Side-chain swaps in a nanobody directed at an ATPase

The target was an ATPase, or possibly one domain of it: MSLKDELIRKAETQLEEWEKQADSLKAKAKAKEAEAENEKASADIQQSASDALRSVEEKISDGRKKLDELKESGEDNIDSLREKLSDLVGPGDKS

The starting nanobody, numbered sequentially like the target, was: ELQLVESGGGLVQAGGSLTVSCAASGSILNLFRMGWSRQAPGKERELVAEILWAGGTKYADTVKGRFTISRDNAKNTLYLQMNSLKPEDTAMYYCAASERFYRRGGGYDYWGQGTQVTVSG

The predicted pose of the binder on its target:
């Protein structure tokens, strides 16, 4: 497994972890929606869900752009890419 | 389970405008990355517009500046406003959704049955 392949795998793992964070926020919104008393309460819950998801969406969007750059890069750029990707593929964090 | 039903297609003259709609049921739209894709006979399906969880939008270069994607939370409905229509915009238009921002292959999990848009002239 090349260094490039290892970095790709770490980046994909981090993106998956952020997707799981989004899933948790969505599950909370769905539970609140099931208890909504009227259309206004439902619309307020929908807006709150969008607001809560904004930060995670930004992380996934940025991380996806960096992953695409990594996949398009040659092997001679790997050390430079490792630094650029540090917030995506830095020390593993599975929490 | 999320279900999607498109409407509003029809015949329109070149240069004209048309809005297609996608009514969603079984879940709330804001939890999905959603989009409009189109397919003309003999061609591959093309994503023309996408709206993300927080409302960010993306457009294909072929429709940028002419098409606008939007959603209405109260009606749980996705829209595609199409202006300055051209004969090459003729296609079956599909509403699509995914719970995931990232999906290998860039695809969608839920699809409507489509609505035909025909641009003449």

All structures and binding effects described here came from computational prediction, not from laboratory measurement.

The first variant, Ile28→Tyr + Leu31→Ala, altered the nanobody's CDR1 loop, where Ile28 lay against target Glu33 and Gln46, and Leu31 against target Lys26 and Lys30. Computed binding went down. No reliable complex emerged, leaving the cause open.

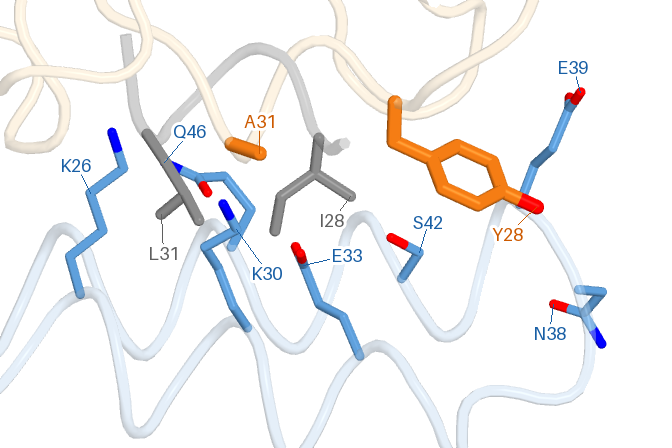
Ile28→Tyr + Leu31→Ala near target Lys26, Glu33 and Gln46, with old side chains gray, new ones orange and target residues blue. Only one of the repeated predictions is pictured each time, with dashes for its possible hydrogen bonds; a bond that most other predictions lack is treated as absent in the text.

Asn30→Ser + Trp53→Phe replaced an asparagine hydrogen-bonded to target Gln46 and Ser50, and a CDR2 tryptophan resting on target Ala22, Lys26, Leu53, Glu57 and Ile60. Predicted binding was far weaker and the pose uncertain. The smaller ring may have fitted this largely nonpolar patch poorly, although neither swap was isolated.

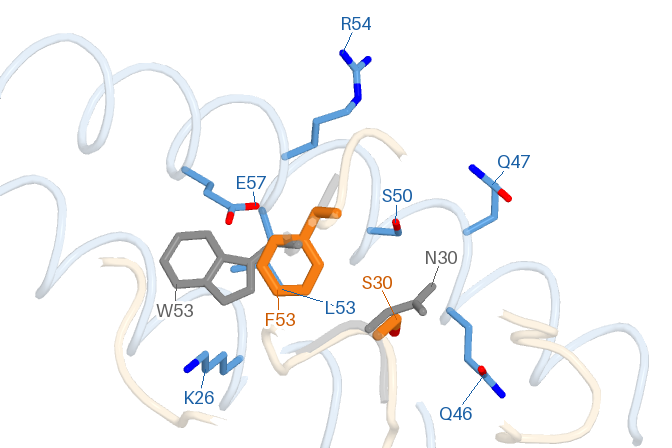
Asn30→Ser + Trp53→Phe near target Lys26, Ser50 and Leu53.

Leu31→Tyr + Arg100→Ser changed the leucine beside target Lys26 and a CDR3 arginine salt-bridged to target Glu16. The calculation strongly disfavored the pair and found no dependable placement. Losing a positive charge beside acidic residues plausibly contributed.

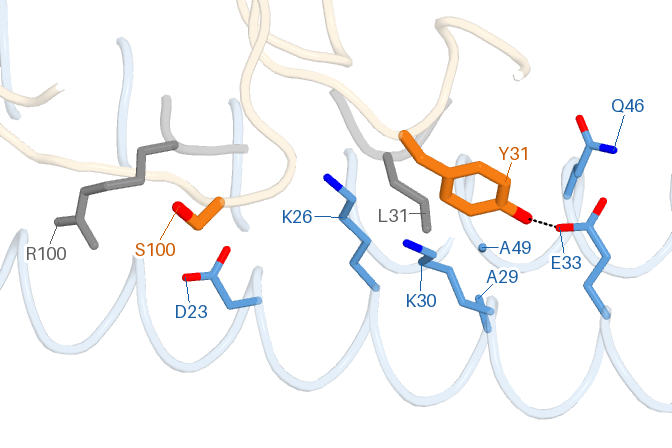
Leu31→Tyr + Arg100→Ser with target Asp23, Lys26 and Lys30.

In Ser27→Arg + Arg100→Phe, the same arginine was replaced along with a CDR1 serine that grazed target Lys30. Computed binding fell sharply. The pose was unresolved, but an arginine in CDR1 apparently could not compensate.

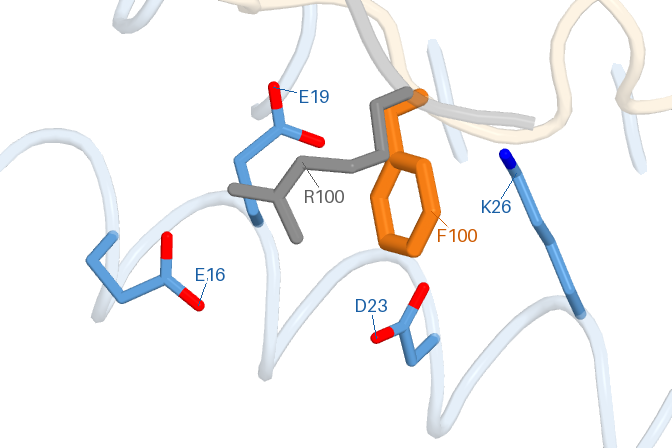
Arg100→Phe, superposed on the earlier pose, near target Glu16 and Glu19.

Leu31→Trp + Ala54→Leu enlarged residues touching target Lys26 and Arg54, respectively. Predicted binding was weaker. Crowding was a possible cause, with no trustworthy structure to confirm it.

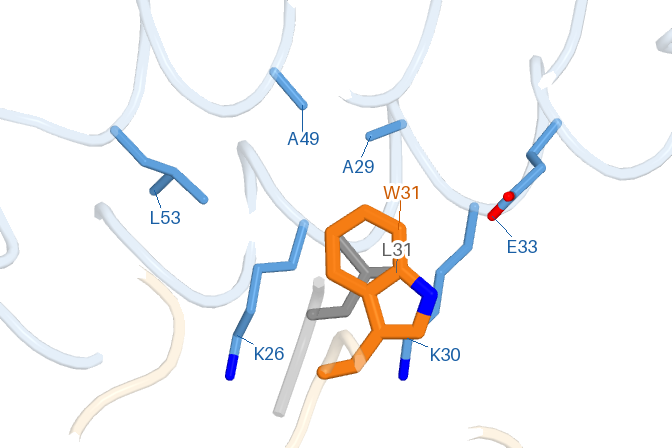
Leu31→Trp among target Lys26, Ala29 and Lys30.

Leu52→Thr + Phe101→Tyr added hydroxyls at CDR2 and CDR3 positions that both touched target Glu57. Computed binding went up, and this variant replaced the start as the working design. Thr52 hydrogen-bonded to that glutamate, Tyr101 kept the old ring's contacts, and binder Tyr102 gained a hydrogen bond to target Arg64. A polar neighbor probably suited the carboxylate better than leucine had, though either swap could have helped.

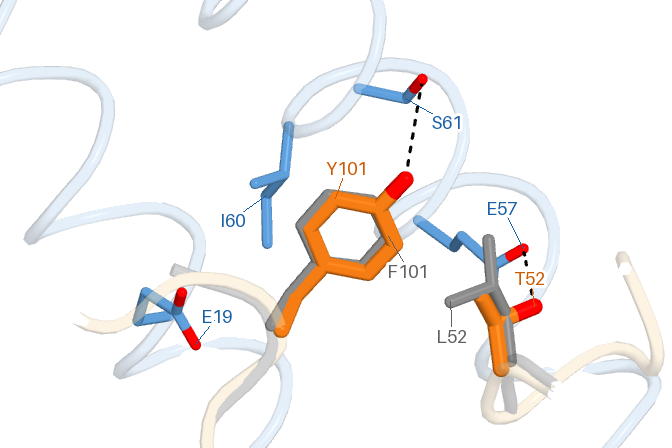
Leu52→Thr + Phe101→Tyr near target Glu19, Glu57 and Ile60.

Ile28→Leu + Asn30→Val changed the isoleucine on target Glu33 and Gln46 and the asparagine bonded to target Gln46 and Ser50. The calculation favored it, and both swaps were carried forward. Leu28 kept the same partners, while Val30 lost the hydrogen bonds and only brushed the surface. These contacts did not explain the gain.

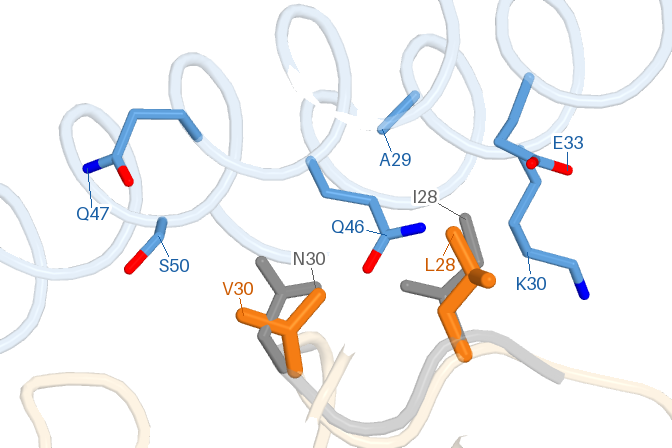
Ile28→Leu + Asn30→Val beside target Glu33, Gln46 and Ser50.

Val30→Asp + Phe32→Ser replaced that lightly engaged valine and a CDR1 phenylalanine with no steady partner. Predicted binding was about unchanged, so the working design stood. In a shifted pose, Asp30 formed a salt bridge with target Lys30 and Ser32 hydrogen-bonded to target Lys26. Lost contacts at binder Leu28 and Leu31 may have offset these gains.

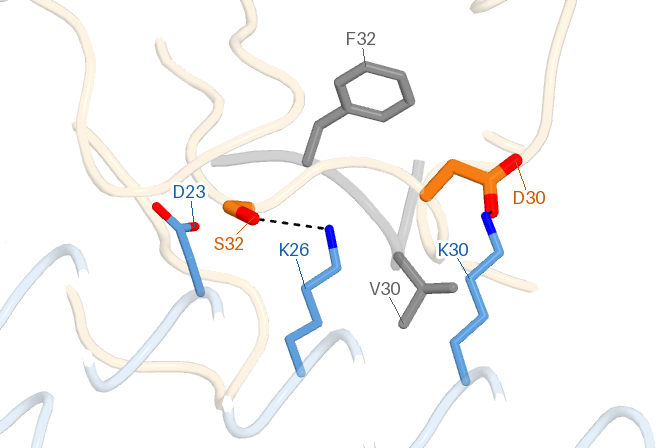
Val30→Asp + Phe32→Ser near target Lys26 and Lys30, the old binder superposed on the new pose.

Val30→Ser + Trp53→Phe altered the same valine and the tryptophan spanning target Ala22, Leu53 and Ile60. Computed binding dropped steeply, without a credible pose. Since the valine had contributed little contact, the missing indole was the likelier cause.

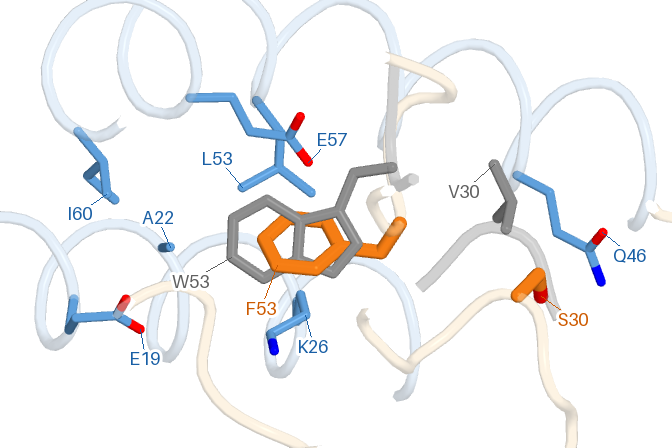
Val30→Ser + Trp53→Phe with target Ala22, Gln46 and Leu53.

Leu28→Ile + Leu29→Ser + Phe32→Ser changed three CDR1 residues, of which only Leu28 steadily touched the target, at Glu33 and Gln46. Predicted binding was stronger, making this the working design. The pose shifted: Ser32 hydrogen-bonded to target Lys26, binder positions 28 and 31 lost their contacts, and binder Trp53 and Ala54 reached target Ala49 and Ser50. The new seating may have helped, but no single swap could be credited.

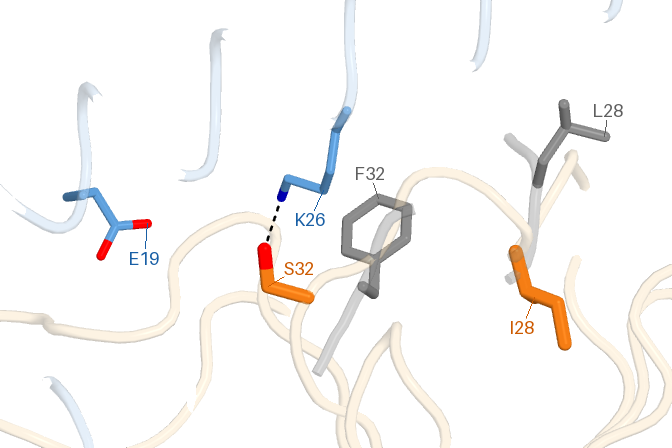
Leu28→Ile + Phe32→Ser with target Glu19 and Lys26, the old binder superposed on the new pose.

Ser32→Thr + Glu99→Asp + Arg100→Tyr involved the serine bonded to target Lys26, a glutamate skimming target Glu19 and Lys26, and the arginine paired with target Glu16. Computed binding went down. Thr32 kept its bond, but Tyr100 settled on target Asp23, and CDR2 lost backbone bonds to target Glu57 as the pose moved. Losing these and the salt bridge probably outweighed the new contacts.

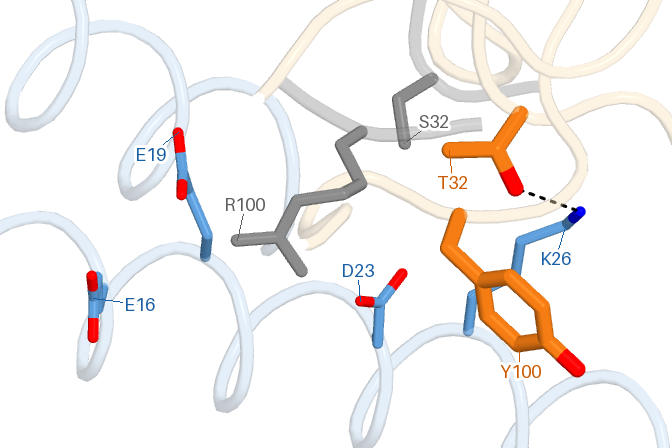
Ser32→Thr + Arg100→Tyr near target Glu16, Asp23 and Lys26.

Lys58→Thr + Tyr101→Asn removed a CDR2 positive charge near target Arg64 and a ring lying across target Glu19, Ala22, Leu53, Glu57 and Ile60. The variant was heavily disfavored by the calculation. Asn101 retained the backbone hydrogen bonds but packed against only the last two residues, suggesting that the ring mattered more than relief of charge repulsion.

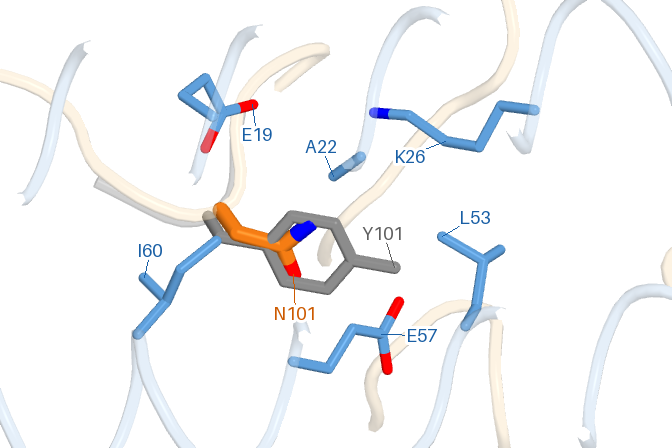
Tyr101→Asn among target Ala22, Leu53, Glu57 and Ile60.

Trp53→Ser + Tyr101→Lys replaced both rings contacting target Leu53. Predicted binding was much weaker, and no reliable complex formed in the model. Presumably neither a short polar group nor a flexible cation could cover that surface.

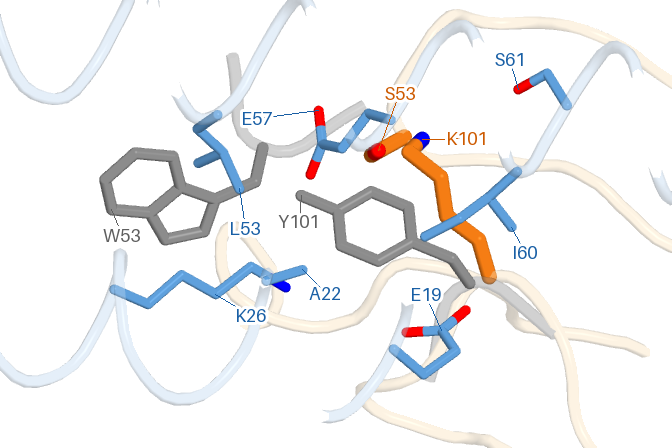
Trp53→Ser + Tyr101→Lys near target Ala22, Leu53 and Ile60.

Ser32→Glu + Glu50→Gln changed the serine bonded to target Lys26 and a CDR2 glutamate in marginal contact with target Arg64. Computed binding declined. Glu32 made a salt bridge with the lysine but approached target Glu19 and Asp23, and binder Arg100 lost its own bridge. Repulsion among the acids may have outweighed the new pairing.

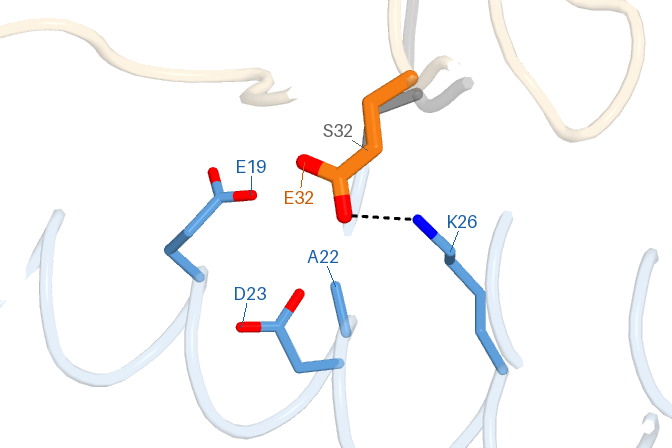
Ser32→Glu beside target Glu19, Asp23 and Lys26.

Tyr101→Phe + Tyr102→Gly removed a hydroxyl bonded to target Glu57 and a side chain that bonded to target Glu12 while covering target Leu15, Glu16 and Leu67. The calculation strongly disfavored this variant and left its pose uncertain. Phe101 had served in earlier designs, so suspicion fell on glycine, which offers no side chain and loosens loops.

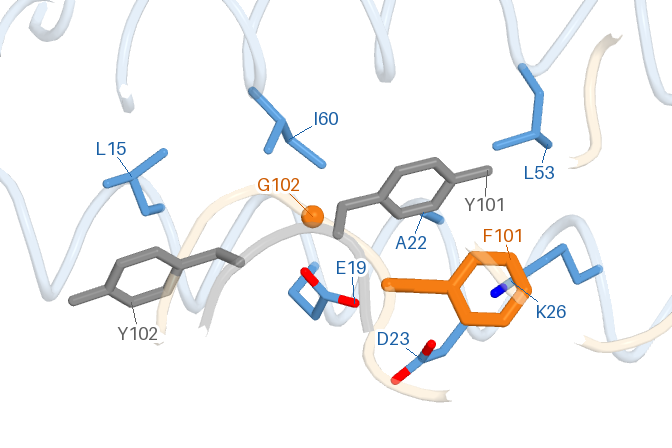
Tyr101→Phe + Tyr102→Gly, superposed on the earlier pose, near target Leu15, Glu19 and Ile60.

Glu99→Tyr + Tyr102→Arg exchanged the glutamate skimming target Lys26 and the tyrosine on target Leu15 and Leu67. Computed binding went far down. No pose was dependable, but arginine may have been ill suited to those leucines and nearby target Arg64.

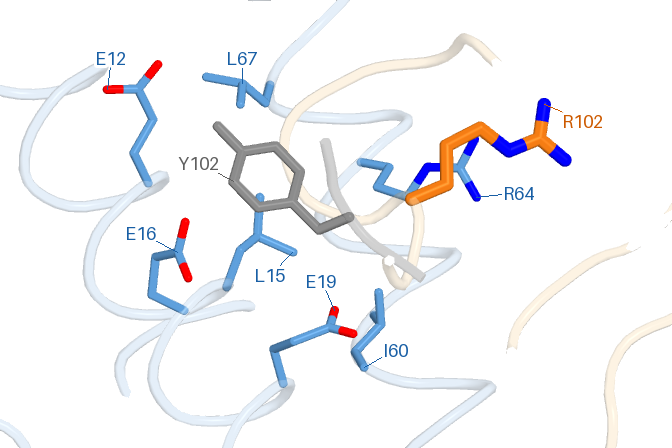
Tyr102→Arg, superposed on the earlier pose, near target Leu15, Arg64 and Leu67.

Arg33→Lys + Trp53→Gln altered a CDR1 cation near target Arg64 and the tryptophan on target Lys26, Ala49 and Leu53. Predicted binding was weaker. Lys33 preserved the like-charge pairing, while Gln53 hydrogen-bonded to target Lys26 but missed Ala49. Reduced packing and the loss of binder Arg100's salt bridge probably contributed.

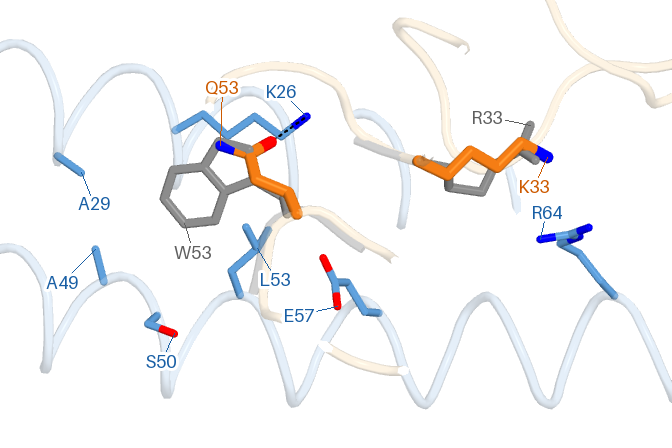
Arg33→Lys + Trp53→Gln with target Lys26, Ala49, Leu53 and Arg64.

Arg33→Tyr + Trp53→Phe + Arg100→Ile changed those same two residues and the arginine paired with target Glu16. Computed binding fell greatly. In a different pose, Tyr33 and Phe53 had no steady partners, and Ile100 lay among target Ala29, Ile45 and Ala49, suggesting that too few of the former anchors remained.

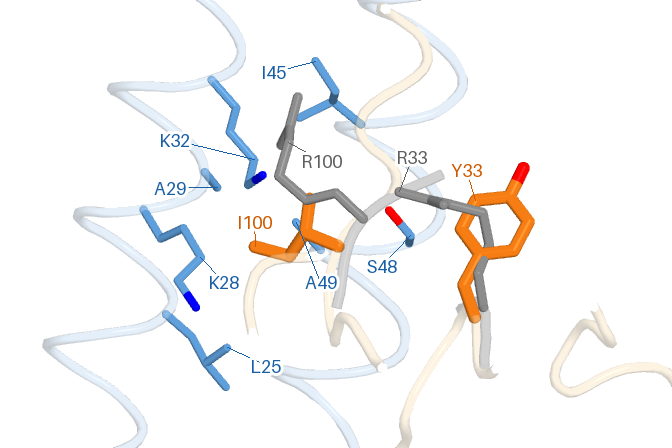
Arg33→Tyr + Arg100→Ile with target Ala29, Ile45 and Ala49, the old binder superposed on the new pose.

The best design overall differed from the start by Leu29→Ser + Asn30→Val + Phe32→Ser + Leu52→Thr + Phe101→Tyr. Its predicted binding was far stronger, and its interface was modelled with moderate confidence.

Its sequence was: ELQLVESGGGLVQAGGSLTVSCAASGSISVLSRMGWSRQAPGKERELVAEITWAGGTKYADTVKGRFTISRDNAKNTLYLQMNSLKPEDTAMYYCAASERYYRRGGGYDYWGQGTQVTVSG

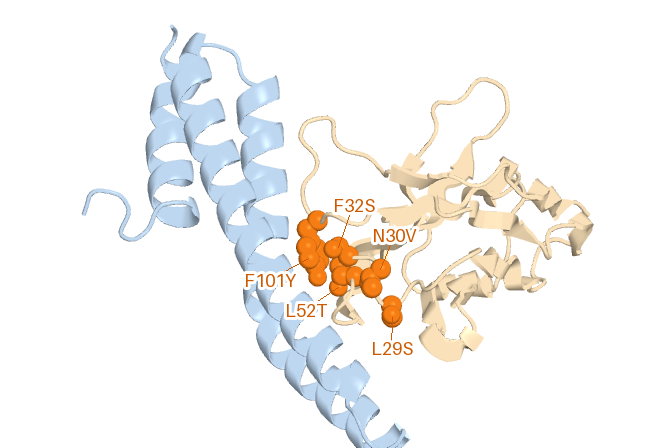
The final complex, with the target pale blue, the binder pale orange and side chains differing from the start as orange spheres.

On this helical target, the predictions favored a binder with an aromatic core: Trp53 and Tyr101 around target Leu53, and Tyr102 against target Leu15 and Leu67. Around it they favored small hydroxyl-bearing residues, Thr52 facing target Glu57 and Ser32 facing target Lys26, together with a positive Arg100 opposite target Glu16. They disfavored variants that shrank the tryptophan, removed either tyrosine ring, replaced Arg100, or put an acid at binder position 32 near target Glu19 and Asp23. In the starting design, variants that replaced binder Leu31 also fared poorly. Because swaps always came in groups, each single-position preference remained an inference.